# Nanobody substitutions against a Maridesulfovibrio Hpt domain

The target was an Hpt domain-containing protein from Maridesulfovibrio sp., and the sequence used may represent just one domain of it.

Target sequence: MPVFSRIKVTVEPEIYELVPVFMESLSSELAIMANCAEDRDYELMREMLHSSKGAALTFGFTVYAAELEVLHQHTLDRAEDEIRIVLIKLRKLLDNCVFIPAS

Starting nanobody (VHH): QVQLQESGGGSVQAGGSLRLSCVASGSISSIYRMDWYRQAPGKQRELVAGIYSEGFIFYGDFVKGRFTISRDNAKNTVYLQMDSLKPEDTAVYYCAANVIGGSGGAYEYWGHGTQVTVSS

Predicted structure:
């Protein structure tokens, strides 16, 4: 049976207050990457991937960073169908995560 | 080095049900997500469902509640319960496992696929 759930992300307490800004940045960069996929602008795609991956790792969003690495590999291969699939997964992760400060 | 073996495919009449299984073996501790995909002849591969190691589940839009993904961690097996099958669901169904290696690299492993045929 499917269970509606969120991905819990543990974040360092010292940066927890920055989570809203961080999430807005990821959302903005994801929109740019979606446009890059449509335009086949793989150079800009890779720049956005690097930026998003660094931020995701800093905030402990490791599954998002893992998906960005998959996207990076498909971008290198110019695998258009696979790129679209990973962009969908990235959006679903952003829409279904919750950040919890570490104790 | 992950090996995936799908099973449970076959022929069924419209409205019927099938349950697909995917058993993972090898270096499975690094798997962070397992997915089901499908591909009909002449069509693009479609995402059916996925399950993250943390338990988050997602479905492709066409599923509309007809399919359910689940996992049995003791058996290293992911299932796809397919109900209310339609002829449009006829495809080869593939299991995939996604891993993060020790150096941070991302790897995808694929099963060989299992045929699902839905007749009217």
């Amino acid at each position: 049976m499917p269970v509606f759930s969120r991905i819990k992300v543990t974040v360092e307490p010292e940066i927890y207050e920055l989570v809203p800004v961080f999430m807005e940045s990821l959302s903005s960069e994801l929109a740019i990457m979606a446009n890059c996929a449509e335009d086949r602008d793989y150079e800009l795609m890779r720049e956005m991937l690097h930026s998003s991956k660094g931020a995701a790792l800093t905030f402990g969003f490791t599954v998002y960073a893992a998906e960005l690495e998959v996207l990076h590999q498909h971008t290198l291969d110019r695998a258009e169908d696979e790129i679209r699939i990973v962009l969908i997964k990235l959006r679903k992760l952003l829409d279904n995560c919750v950040f919890i400060p570490a104790s | 080095q992950v090996q995936l073996q799908e099973s449970g495919g076959g022929s069924v009449q419209a409205g019927g049900s099938l349950r697909l299984s995917c058993v993972a073996s090898g270096s499975i501790s690094s798997i962070y997500r397992m997915d089901w995909y499908r591909q009909a002849p002449g069509k693009q591969r479609e995402l059916v469902a996925g399950i993250y190691s943390e338990g988050f589940i997602f479905y492709g839009d066409f599923v509309k509640g007809r399919f359910t993904i689940s996992r049995d961690n003791a058996k290293n097996t992911v299932y796809l319960q397919m109900d209310s099958l339609k002829p449009e669901d006829t495809a080869v169904y593939y299991c995939a496992a996604n891993v993060i290696g020790g150096s941070g690299g991302a790897y995808e492993y694929w099963g060989h696929g299992t045929q699902v045929t839905v007749s009217s």

The site was mostly helical, running across target V63, A66, E67, E69 and V70 and over to K89, K92, L93 and N96, with I7 on a nearby strand. Both chains are numbered sequentially, without an antibody numbering scheme. All structures and effects on binding were computed, and none was tested by experiment. Each mutant was built on the best design so far, the baseline, and compared with it. Substitutions always refer to the nanobody.

## Y32K

Y32K scored below the starting design. The CDR1 tyrosine had packed against target A66 and E67, whereas the lysine mutant could not be placed with confidence. Lysine might have paired with the glutamate, but the result suggested that a broad packing surface was worth more here than a positive charge.

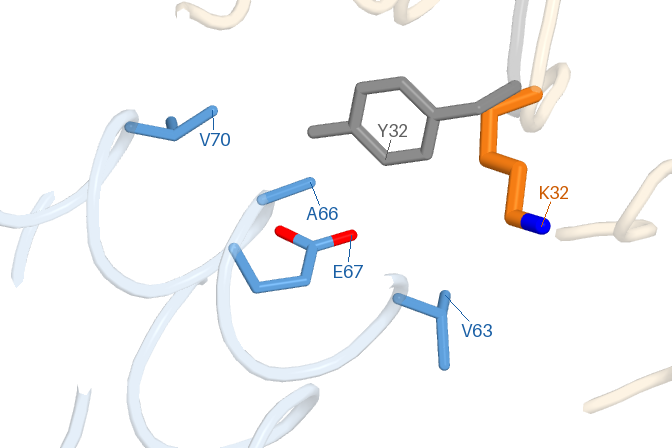
Y32K near target V63, A66, E67 and V70, with the old side chain gray, the new one orange and target residues blue. Dashes in these pictures mark polar contacts in a single prediction; some don't hold up in repeat predictions, and the text doesn't count them.

## Y52S

With Y52S, computed binding went down sharply. This CDR2 tyrosine had lain against target V63, E67 and L93 and hydrogen-bonded to E67. The mutant gave no reliable pose, probably because serine could neither fill that space nor carry its hydroxyl far enough.

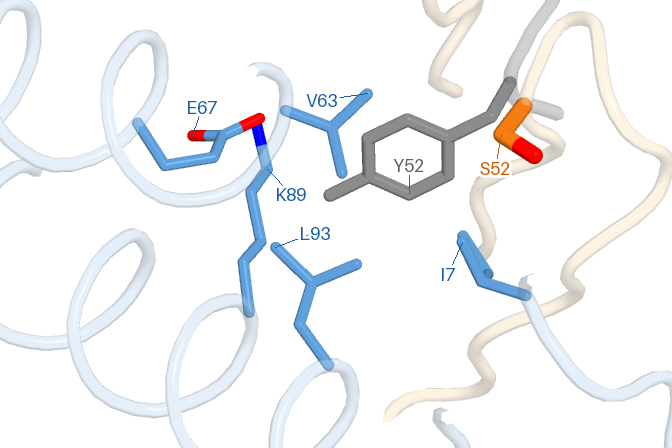
Y52S with target I7, V63, E67, K89 and L93.

## I57L/E108D

I57L/E108D left predicted binding essentially unchanged. In CDR2, I57 had grazed target V3, and leucine packed on F4 instead. In CDR3, E108 had brushed target H74, and the shorter aspartate found no lasting partner. Both positions seemed peripheral, and the starting design remained the baseline.

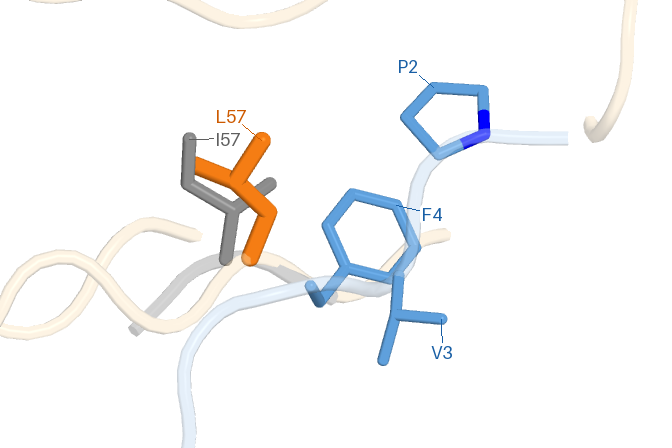
I57L beside target P2, V3 and F4.

## Y32L/I100M

Y32L/I100M scored above the starting design and became the baseline. Leucine kept the tyrosine's contacts with target A66 and E67. In CDR3, methionine extended the isoleucine's contact with target A66 to E69, while nanobody R33 gained packing against E67. This mutant alone could not show which substitution had helped.

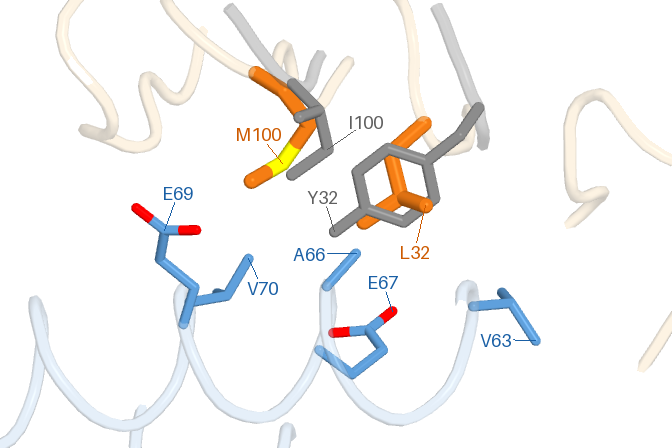
Y32L/I100M with target V63, A66, E67, E69 and V70.

## Y52S/F56Y

Predicted binding was greatly reduced by Y52S/F56Y. Besides removing the Y52 ring, it added a hydroxyl to F56, which had rested on target I7, L93 and N96. No dependable pose emerged. Y52S had already been very costly alone, so little could be learned about F56Y.

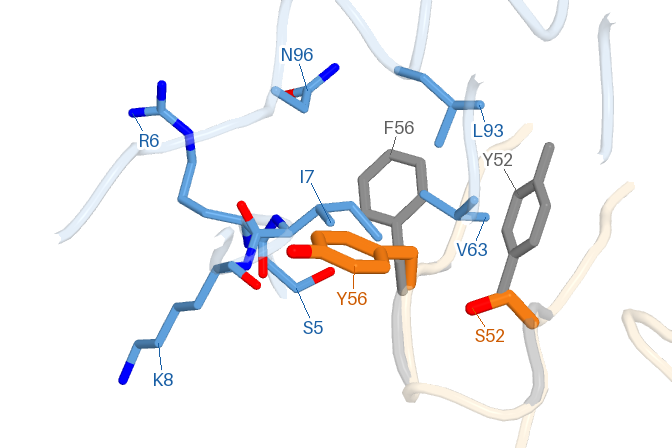
Y52S/F56Y laid onto the earlier design's pose, with target S5, R6, I7, K8, V63, L93 and N96.

## R33K

R33K was far inferior by the score. The CDR1 arginine had formed a salt bridge with target E67 and packed against both E67 and K89, despite sharing the latter's charge. Lysine preserved the charge, yet the binding mode became uncertain. Arginine's reach and its flat guanidinium group, which offers several hydrogen bonds, were probably what mattered.

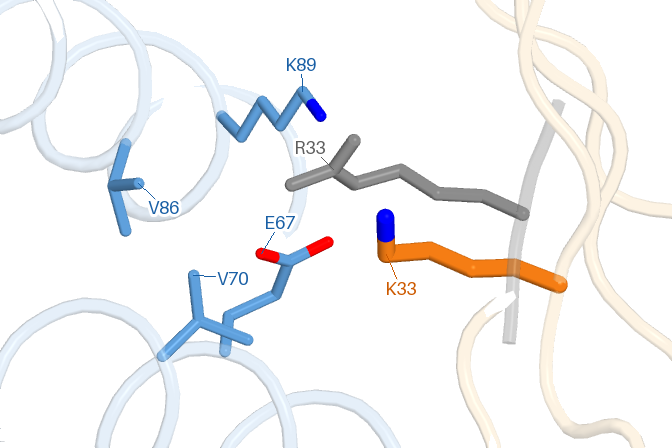
R33K among target E67, V70, V86 and K89.

## Y52N

Y52N scored far below the baseline and yielded no convincing pose. Asparagine can form hydrogen bonds, but it was presumably too short and polar to replace a ring that spanned target V63 and L93 while bonding to E67.

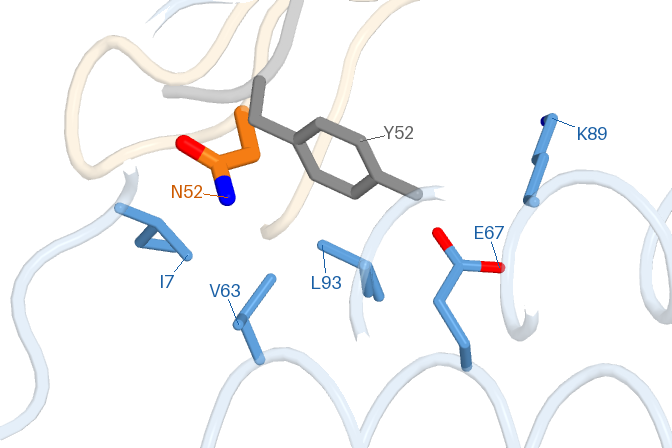
Y52N with target I7, V63, E67, K89 and L93.

## R33D/M100R

Computed binding went down steeply for R33D/M100R, and the complex could not be modelled confidently. Aspartate put a negative charge where arginine had paired with target E67, while the new arginine replaced methionine's packing on A66 and E69 with a large charged group. Given R33K, losing R33 may have been enough, but the two effects were not separated.

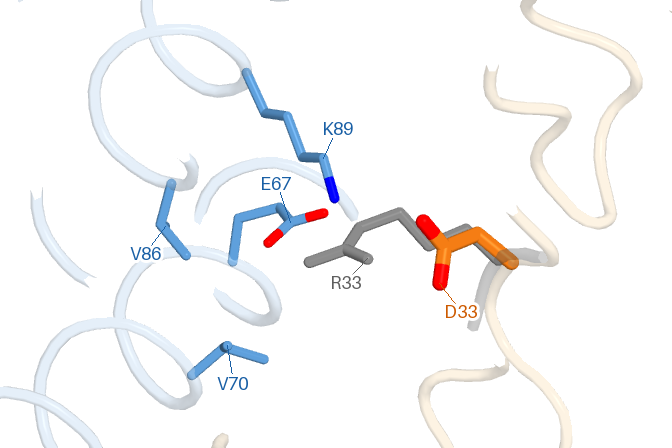
R33D laid onto the earlier design's pose, near target E67, V70, V86 and K89.

## M100I

M100I improved predicted binding. Isoleucine kept the contact with target A66 and gave up methionine's contact with E69, so the contacts did not explain the gain. This reversion left Y32L alone as the new baseline and identified it as the helpful half of the earlier pair.

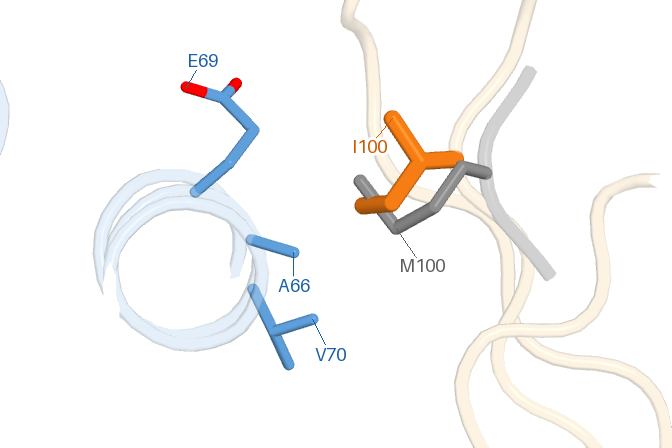
M100I beside target A66, E69 and V70.

## Y52F/A106Y

Y52F/A106Y scored far below the baseline, with no trustworthy pose. It removed the hydroxyl that bonded to target E67 and put a large ring in CDR3, where A106 had sat against target E69 and V70. A lost hydrogen bond, crowding or both could have been responsible.

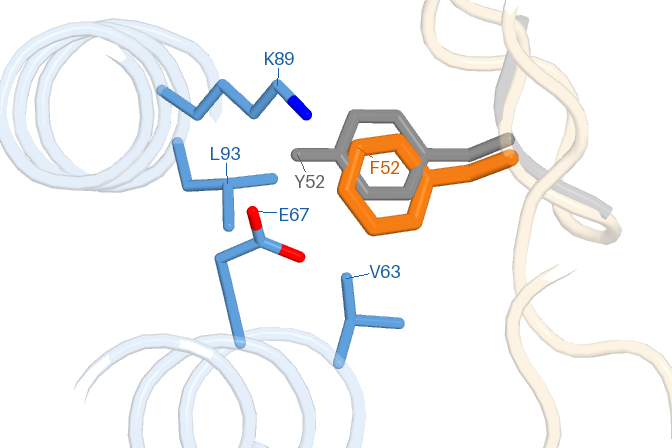
Y52F with target V63, E67, K89 and L93.

## L32D/F58Y

For L32D/F58Y, predicted binding was heavily reduced and the placement was uncertain. Aspartate brought a negative charge to where leucine had packed on target A66 and the acidic E67. F58, in CDR2, had lain along target K89 and K92 and now carried a hydroxyl. Repulsion at position 32 was a plausible cause, although neither substitution was tested alone.

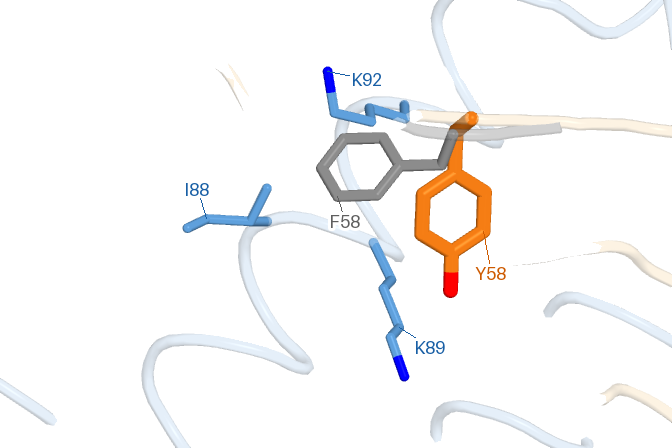
F58Y next to target I88, K89 and K92.

## L32F

L32F was superior by the score and became the baseline. Phenylalanine retained leucine's contacts with target A66 and E67 and also reached V70. Since both residues outscored the original tyrosine, this patch appeared to favor a purely nonpolar side chain, with the ring covering more of it.

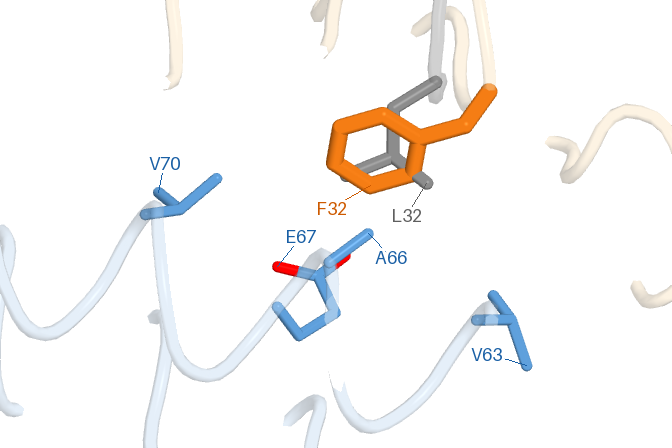
L32F against target V63, A66, E67 and V70.

## I100M

Computed binding went down a long way with I100M. In the F32 baseline, isoleucine touched both target A66 and E69. Methionine touched only A66, and nanobody F56 lost a contact with target S5. Isoleucine had thus come out ahead in two backgrounds, whichever residue reached E69, perhaps because its compact, branched shape fitted better than a flexible chain.

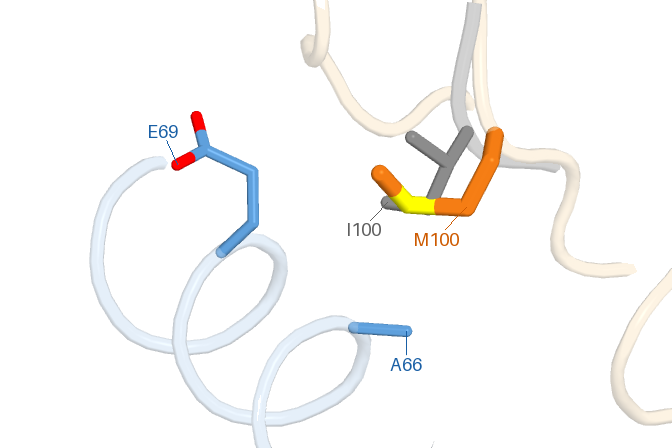
I100M beside target A66 and E69.

## F56V/G104V

F56V/G104V was inferior by a wide margin in the score. F56 had covered target S5, I7, K92, L93 and N96, but valine kept only I7 and N96 while picking up R6. In CDR3, the glycine's faint contacts with target K53 and E69 disappeared.

Elsewhere, nanobody E54 gained packing on target I7, but framework Q44 lost its hydrogen bond to target D81, and framework L47 its contact with K89. This suggested a shift of the whole nanobody. Losing the ring was a likely contributor, though replacing a flexible glycine could also have mattered.

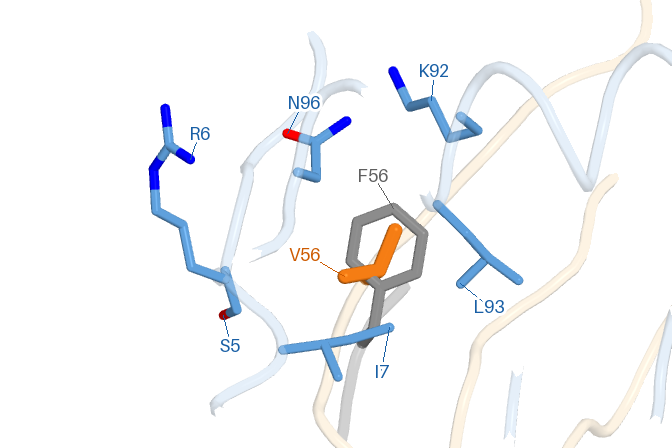
F56V with target S5, R6, I7, K92, L93 and N96.

## S103D

Predicted binding stayed about the same with S103D, which was not carried forward. Neither serine nor aspartate held a steady contact with the target from this CDR3 position. Nanobody F56 again lost its contact with target S5, which evidently counted for little.

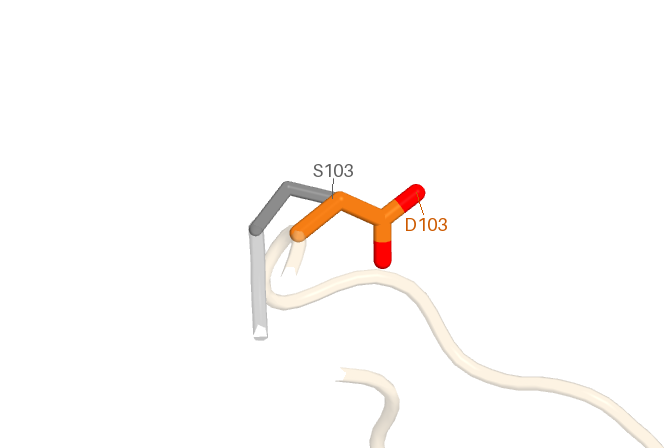
S103D, with no target residue close enough to be drawn.

## Y52F

Y52F scored far below the baseline. The ring still packed on target E67 and L93, but the hydrogen bond to E67 and the contact with V63 were gone. With only one oxygen removed, this pointed to the hydroxyl as a key part of the interface, and it could account for the earlier Y52F/A106Y result.

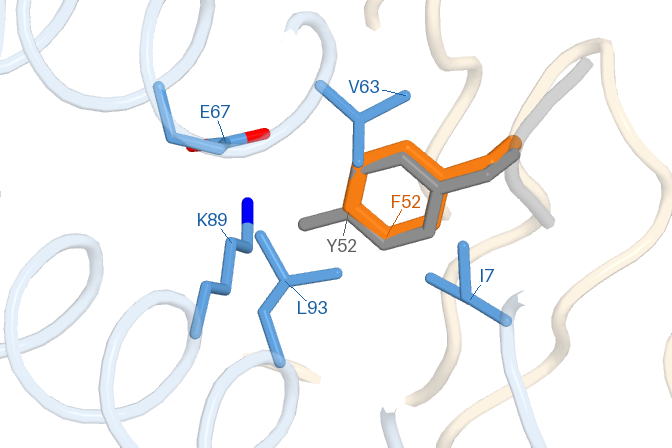
Y52F among target I7, V63, E67, K89 and L93.

## The best design and what the target wants

The best design differed from the start only by Y32F, reached by way of leucine. It scored far above the starting nanobody, and its interface was predicted with confidence.

Final sequence: QVQLQESGGGSVQAGGSLRLSCVASGSISSIFRMDWYRQAPGKQRELVAGIYSEGFIFYGDFVKGRFTISRDNAKNTVYLQMDSLKPEDTAVYYCAANVIGGSGGAYEYWGHGTQVTVSS

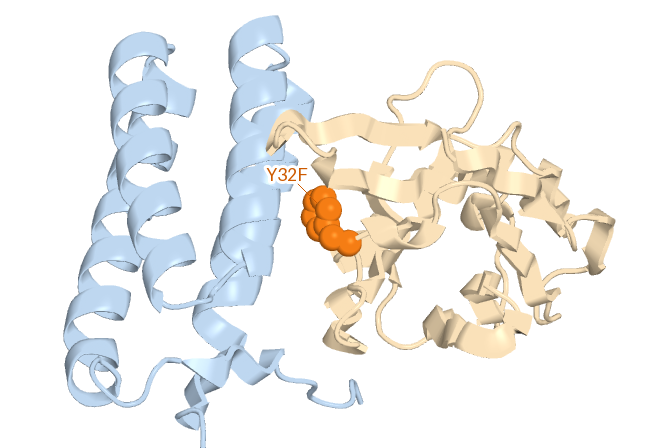
The final complex, with the target pale blue, the nanobody pale orange and the Y32F side chain as orange spheres.

The predictions favored three nanobody side chains gathered around target E67: arginine at 33 for the salt bridge, tyrosine at 52 for both ring packing and a hydrogen bond, and phenylalanine at 32 for nonpolar cover extending over A66 and V70. Beside target A66, they preferred isoleucine to methionine at nanobody position 100.

The rest of the interface was less well tested. Nanobody F56 covered the target surface around I7 and L93, F58 lay along K89 and K92, and A106 sat against E69 and V70; these three were changed only alongside other substitutions. Nanobody D35, Y37 and L47 met target K89 through a salt bridge, a hydrogen bond and packing, respectively, and Q44 bonded to target D81, but none was varied. Nanobody positions 57, 103 and 108 tolerated the changes tried.

The predictions argued against charge at nanobody position 32, methionine at 100, and replacing R33 or Y52, even with residues as similar as lysine and phenylalanine.